The chemical problem at this site was to cover exposed greasy side chains on the target's helices and a neighbouring strand while accommodating the acidic residues scattered among them. The target was a phage tail assembly chaperone-like domain-containing protein from Pseudomonas.

Target sequence: MATLKSARNPRWNTEHTMITLDVVFVETQETLGEIPFSSSPNDSAAHGRDIYERAYAGEFGDIAEPVEIEVLASAMLKRDAASSLATAKINSLQTSLEIIEDTAELERATSEQTDRIPALKAEFKAWRIYRVRLAQIESKSGFPLSVEWPEPPAEPFIYSAPSDSTVQNTGT

The starting 68-residue minibinder: QLNIKKYKIYKAKVGGKDIVLLILFYDGSKILFSFPREEFKEKLKPIIDFFKDDLDPKVLKSLKKELE

Computed backbone of the complex, before any changes:
């Protein structure tokens, strides 16, 4: 439990679900001084809920729109979540491909199994490209405030056979 | 008591300045800290001390390693 000594400069997070304030807690005044504290109405701690309710009611002034550091934090979290999802997809696709390869090596793969390989490889590549673009997001123009986020591959994945310039005339 | 079971540390450049973000997660909420990169260890130590009883033991151990 922290004892609020002072609070100022309330501002929303990007989702408008929490109010961050620069707070001084009595317990940390000498070591931390003024610190940013994100209060929430769903905080398990009473002091967090109390600070949120007081801030929402206007006790500490008008609540500003998100500051750059809040946008940056949200962007970093968004990238990590998207990257984790992409990694899960990549691993699942890699496993599917490995099982077909193992079946062909150790038993006999059916044509149904082997016919899936080009689409699985294309999806696998698409998710790896997406993850690379996420890893580069900090270097993109406008990061974090106005950056254009990469779009994940479609789910379900839309596979078109490669456009082979010598043979692709069947339905363009 | 907060129940802090996860954290994230990010190194970023904002307005030409190197900063470190520290995010502590509890119950779907978060506590956000930002520091100049060169001040990170100096600022992290008192944060760990303040939240010691709120930090999951595995999180506390991991955060202490960031001081090393």
């Amino acid at each position: 439990m922290a004892t609020l000594k002072s609070a100022r400069n309330p501002r929303w997070n990007t989702e408008h679900t929490m109010i961050t304030l620069d707070v001084v807690f009595v317990e940390t005044q000498e070591t931390l001084g003024e610190i940013p504290f994100s209060s929430s109405p769903n905080d398990s701690a009473a002091h967090g809920r109390d600070i949120y309710e007081r801030a929402y009611a206007g006790e500490f002034g008008d609540i500003a729109e998100p500051v750059e550091i809040e946008v940056l934090a949200s962007a970093m979290l968004k990238r990590d979540a998207a990257s984790s999802l992409a990694t899960a997809k990549i691993n699942s696709l890699q496993t599917s491909l490995e099982i077909i390869e193992d079946t062909a090596e150790l038993e006999r793969a059916t044509s149904e199994q082997t016919d899936r390989i080009p689409a699985l490889k294309a999806e696998f590549k698409a998710w790896r490209i997406y993850r690379v673009r996420l890893a580069q997001i900090e270097s993109k123009s406008g990061f974090p405030l106005s950056v254009e986020w990469p779009e994940p591959p479609a789910e379900p994945f839309i596979y078109s056979a490669p456009s082979d310039s010598t043979v692709q005339n069947t339905g363009t | 008591q907060l129940n802090i079971k996860k954290y994230k540390i990010y190194k970023a450049k904002v307005g030409g300045k190197d900063i470190v973000l520290l995010i502590l997660f509890y119950d779907g909420s978060k506590i956000l800290f930002s520091f100049p990169r060169e001040e990170f260890k100096e600022k992290l130590k008192p944060i760990i001390d303040f939240f010691k009883d709120d930090l999951d033991p595995k999180v506390l151990k991991s955060l202490k390693k960031e001081l090393e």

Every structure and ranking here was computed, and no affinity was measured. Each round mutated the best design so far, the incumbent, and was compared with it.

## Round 1: position 26

Tyr26→Lys ranked far lower. On the binder's second strand, tyrosine had touched and hydrogen-bonded to target Asp43. Lysine might seem a natural partner for aspartate, but the variant could not be placed reliably, suggesting that the ring mattered more than a complementary charge.

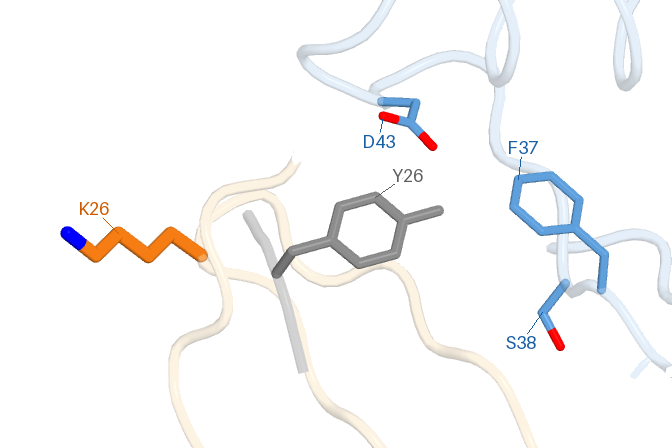
Tyr26→Lys, overlaid on the earlier pose near target Phe37, Ser38 and Asp43, with the old side chain gray, the new one orange and target residues blue. Each close-up shows one of several predicted models, with close polar atoms joined by dashes; the text counts only contacts that most of the models share.

## Round 2: positions 30 and 50

Lys30→Gln with Phe50→Lys was predicted to bind better and became the incumbent. On the third strand, position 30 gave up target Met18 and only grazed other residues. In the binder's first helix, Phe50 had rested against target Glu27 and Thr28, whereas lysine lay along target Leu32 and hydrogen-bonded to its backbone. That pairing suited lysine's greasy stem and polar tip, though either mutation could have supplied the gain.

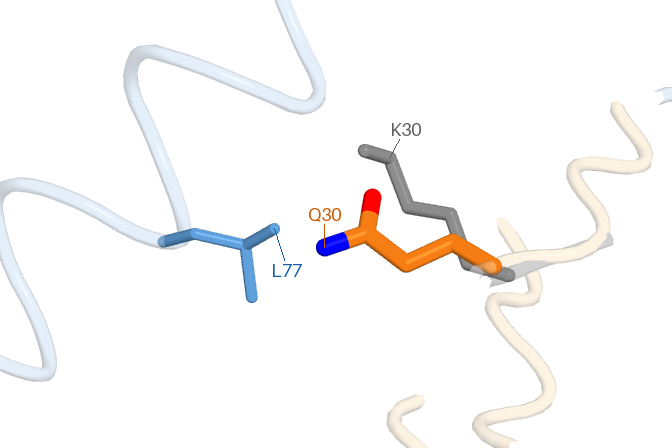
Lys30→Gln near target Leu77, with the old binder overlaid on the new pose.

## Round 3: positions 21 and 32

Leu21→Ala with Leu32→Tyr underperformed in silico. Shortening the second-strand leucine lost its contact with target Ile69. The third-strand tyrosine left target Glu70, reached Ser38 and Leu77, and made a backbone hydrogen bond with Pro36. These additions may not have compensated for thinner coverage of the target helix.

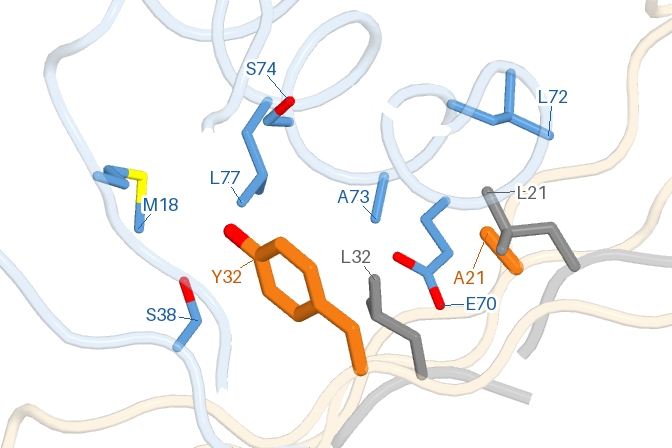
Leu21→Ala and Leu32→Tyr with target Ser38, Glu70, Leu72, Ala73 and Leu77.

## Round 4: position 25

Phe25→Tyr ranked lower. Both rings, on the second strand, only brushed target Leu77, so the contacts did not explain the drop.

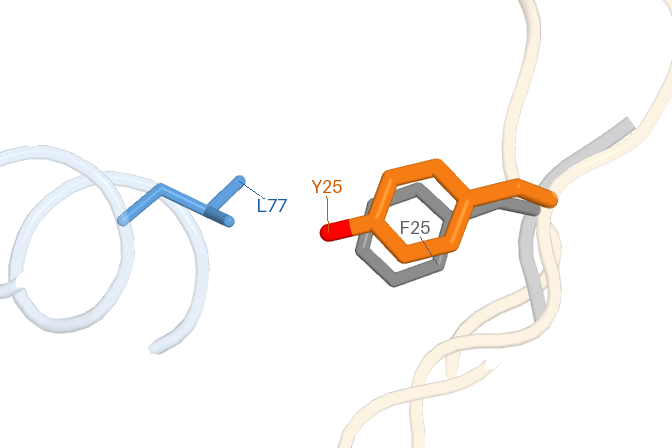
Phe25→Tyr beside target Leu77.

## Round 5: positions 14, 30, 50 and 56

Val14→Lys, Gln30→Lys, Lys50→Phe and Asp56→Ser together were far less likely to bind, by the model. No dependable pose emerged. The set undid round 2 and put a charge where first-strand Val14 had met target Glu68 and Leu72, while loop residue Asp56 had lacked a steady partner. The blame could not be divided.

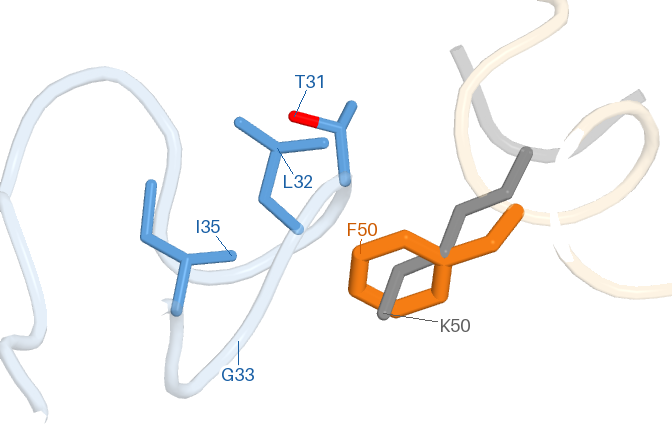
Lys50→Phe near target Thr31, Leu32 and Ile35.

## Round 6: position 26

Tyr26→Pro was expected to reduce affinity sharply. The incumbent's tyrosine lay against target Phe37, and without it the pose again became uncertain. Proline disrupts strands, but since lysine had also fared badly, losing the aromatic ring was a plausible common cause.

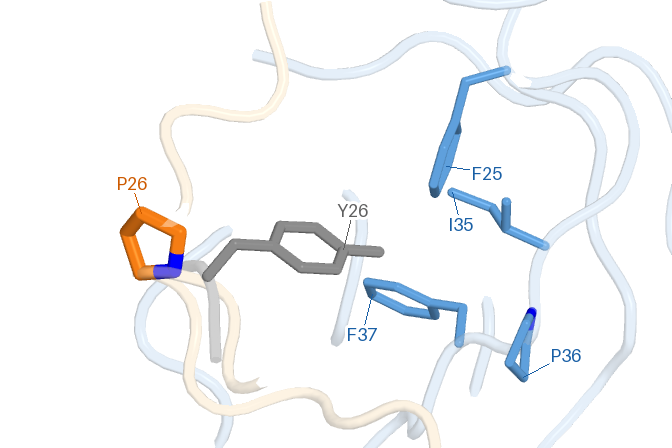
Tyr26→Pro, overlaid on the earlier pose near target Ile35, Pro36 and Phe37.

## Round 7: positions 2, 11, 23 and 34

Leu2→Gln, Lys11→Ser, Ile23→Asn and Ser34→Glu ranked far lower as a group. Binder Leu2, Ile23 and Ser34 had met target Leu32, Leu77 and Ile69, respectively, while Lys11 had only skimmed Glu138. The variant found no convincing placement, perhaps because it offered amides and an acid to hydrophobic partners.

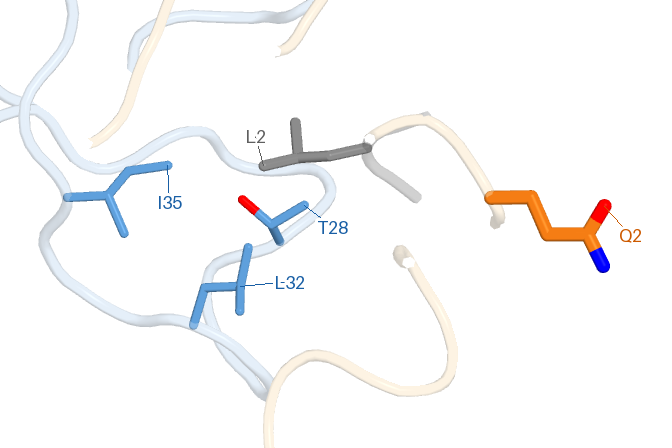
Leu2→Gln, overlaid on the earlier pose near target Thr28, Leu32 and Ile35.

## Round 8: positions 32 and 50

Leu32→Phe with Lys50→Gln was predicted to bind worse. Phenylalanine abandoned target Glu70 and Ala73 for Thr20 and Pro36. Glutamine traded the hydrogen bond to target Leu32's backbone for bonds to Thr31 and the Glu27 backbone. As in round 3, an aromatic at binder position 32 accompanied a loss, hinting that leucine fitted the helix better, although neither test isolated it.

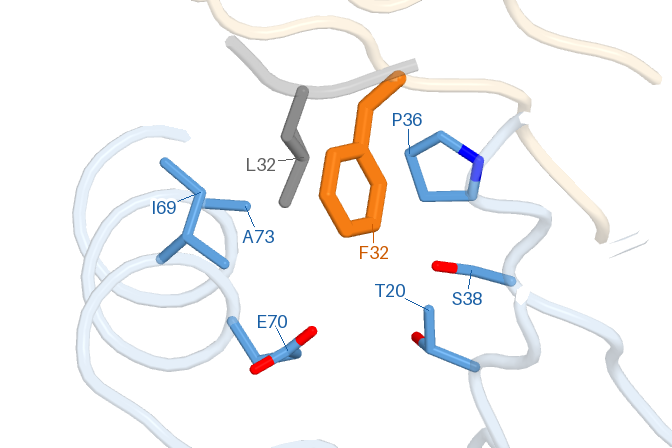
Leu32→Phe with target Thr20, Pro36, Glu70 and Ala73.

## Round 9: positions 10 and 29

The pair Tyr10→Ile and Ser29→Val underperformed in silico. On the first strand, isoleucine kept target Met76 but lost tyrosine's hydrogen bond to Asp80. On the third, valine kept target Phe37 but lost serine's bond to the Ser38 backbone. The pose shifted, possibly because both hydroxyl anchors were gone.

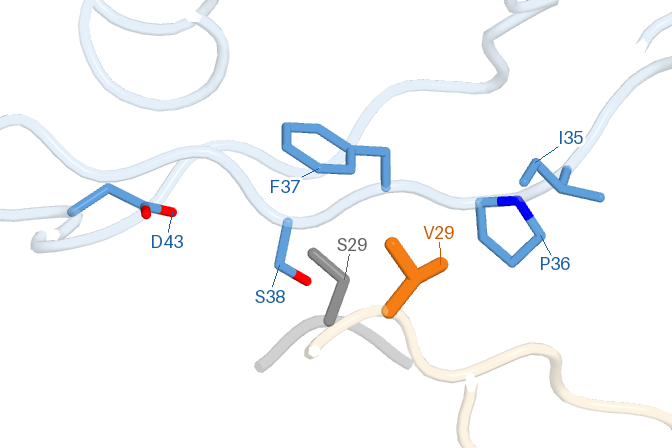
Ser29→Val near target Pro36, Phe37 and Ser38.

## Round 10: position 54

Asp54→His was predicted to bind far better and took over as incumbent. The loop aspartate had scarcely reached the target, whereas histidine settled against target Thr28 and Leu32 and hydrogen-bonded to Thr31. A ring with polar nitrogens probably suited this partly greasy, partly hydroxylated patch. Binder Leu2 and Tyr26 also gained contact with target Ile35, while binder Lys50 lost its backbone bond.

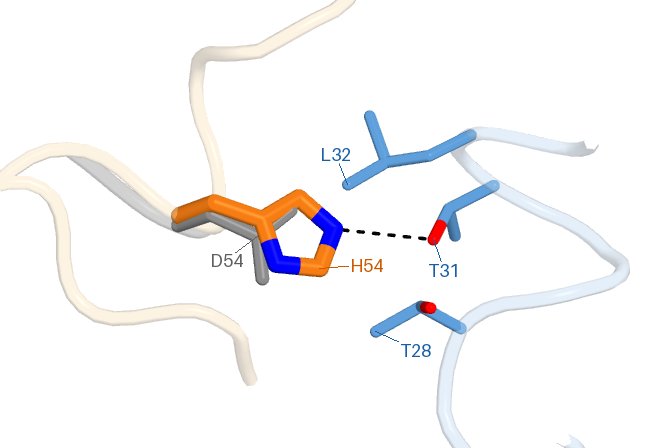
Asp54→His with target Thr28, Thr31 and Leu32.

## Round 11: positions 21 and 54

Leu21→Val with His54→Gln ranked far lower. Valine hardly reached target Ile69, Leu72 and Ala73, all of which leucine had covered. Glutamine lost the bond to target Thr31 and merely grazed Leu32. Two separate patches loosened, and either could have driven the drop.

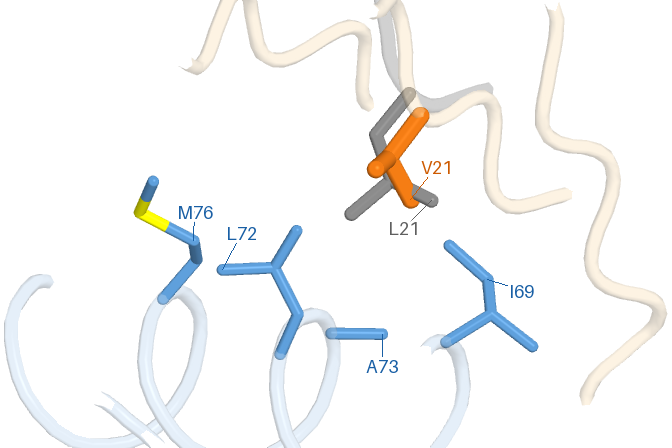
Leu21→Val facing target Ile69, Leu72, Ala73 and Met76.

## Round 12: positions 8, 10, 23 and 33

Lys8→Arg, Tyr10→Arg, Ile23→Lys and Phe33→Tyr were together expected to reduce affinity greatly. The pose moved, and target Asp80 lost both its salt bridge to position 8 and its hydrogen bond to position 10. Lys23 held no steady contact where isoleucine had covered target Ala73 and Leu77, while Tyr33 picked up target Pro36. Extra positive charge seemed a poor substitute for hydrophobic fit, even near an acid.

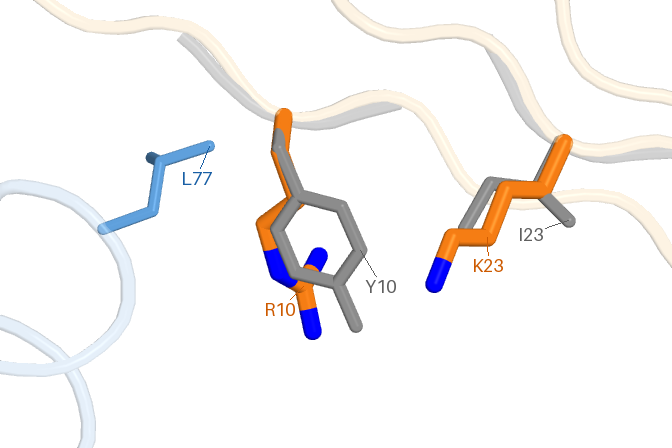
Tyr10→Arg and Ile23→Lys near target Leu77, with the old binder overlaid on the new pose.

## Round 13: position 31

Ile31→Leu was less likely to bind, by the model. The third-strand leucine kept target Pro36 and added Ile35, but binder Leu2 and Tyr26 lost Ile35, and His54 lost its bond to target Thr31. The different branching may have unsettled its neighbours.

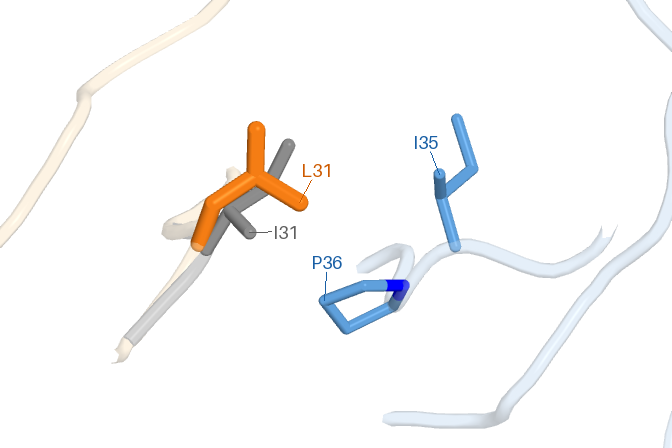
Ile31→Leu against target Ile35 and Pro36.

## Round 14: positions 10 and 28

Tyr10→Ile with Gly28→Thr underperformed by a wide margin in silico. Isoleucine still covered target Met76 and Leu77, but Asp80 lost its links to binder positions 8 and 10. In the loop, threonine gained a hydrogen bond to target Asp43, which glycine had lacked. The result echoed round 9, although replacing a loop glycine could also have strained the backbone.

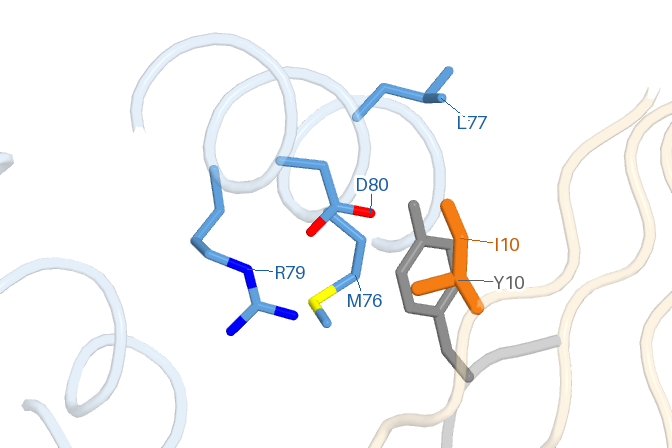
Tyr10→Ile with target Met76, Leu77 and Asp80.

## Round 15: positions 2, 14, 15 and 29

Leu2→Ile, Val14→Phe, Gly15→Lys and Ser29→Gln outperformed the incumbent in silico and replaced it. Phenylalanine spread across target Glu68, Ile69 and Leu72, where valine had reached only Leu72, and loop residue Lys15 formed a salt bridge with Glu68. Gln29 preserved the bond to target Ser38's backbone, while Ile2 kept target Thr28 and Leu32 but released Ile35. Broader helix coverage plausibly outweighed the loss of binder Lys8's salt bridge, but no mutation was tested alone.

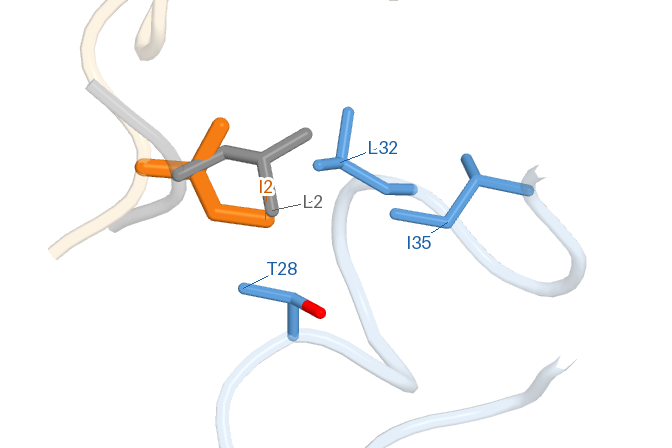
Leu2→Ile near target Thr28, Leu32 and Ile35.

## Round 16: positions 1, 12, 23 and 34

Gln1→Arg, Ala12→Phe, Ile23→Trp and Ser34→Ile were predicted to bind far worse. Phe12 reached target Ile69 and Leu72, Trp23 added Ala73, Ile34 retained Ile69, and Arg1 found no steady partner. Meanwhile, binder Leu21 lost target Leu72 and binder Leu32 lost Ile69, suggesting that the added bulk displaced existing contacts.

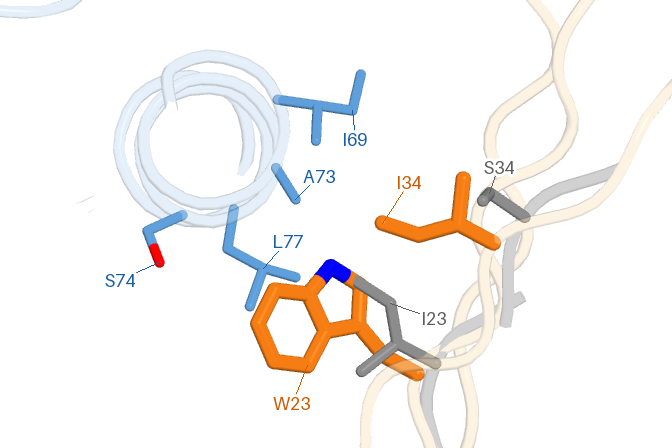
Ile23→Trp and Ser34→Ile with target Ile69, Ala73 and Leu77.

## What the predictions favored

The best design came from round 15 and carried the mutations of rounds 2, 10 and 15. It ranked far above the start, with a confidently predicted interface.

Final sequence: QINIKKYKIYKAKFKGKDIVLLILFYDGQQILFSFPREEFKEKLKPIIDKFKDHLDPKVLKSLKKELE

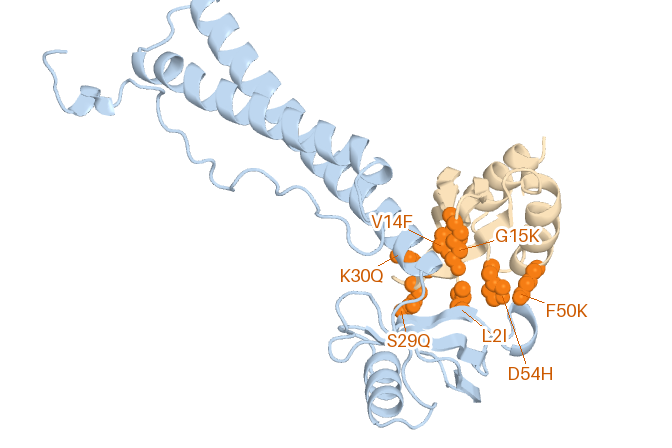
The final complex, with the target pale blue, the binder pale orange and side chains that differ from the start as orange spheres.

Along the target helix from Ile69 to Leu77, the predictions favored closely fitted hydrophobic side chains: binder Phe14, Leu21, Ile23, Phe25 and Leu32. Polar partners sat at either end, with binder Tyr10 bonding to Asp80 and Lys15 to Glu68. Against the target strand from Ile35 to Ser38, they favored isoleucine at binder position 31 and a hydrogen-bonding side chain at 29. Tyr26 also appeared worth keeping, although it made no steady final contact.

Around target Thr31 and Leu32, binder Ile2, Lys50, Phe51 and His54 combined nonpolar cover with hydrogen bonds, and histidine at 54 was the only gain traced to a single mutation. The lower-ranked designs, many carrying several mutations, argued against shortening Leu21, putting polar residues or extra bulk at 23, using aromatics at 32, and giving up Tyr10.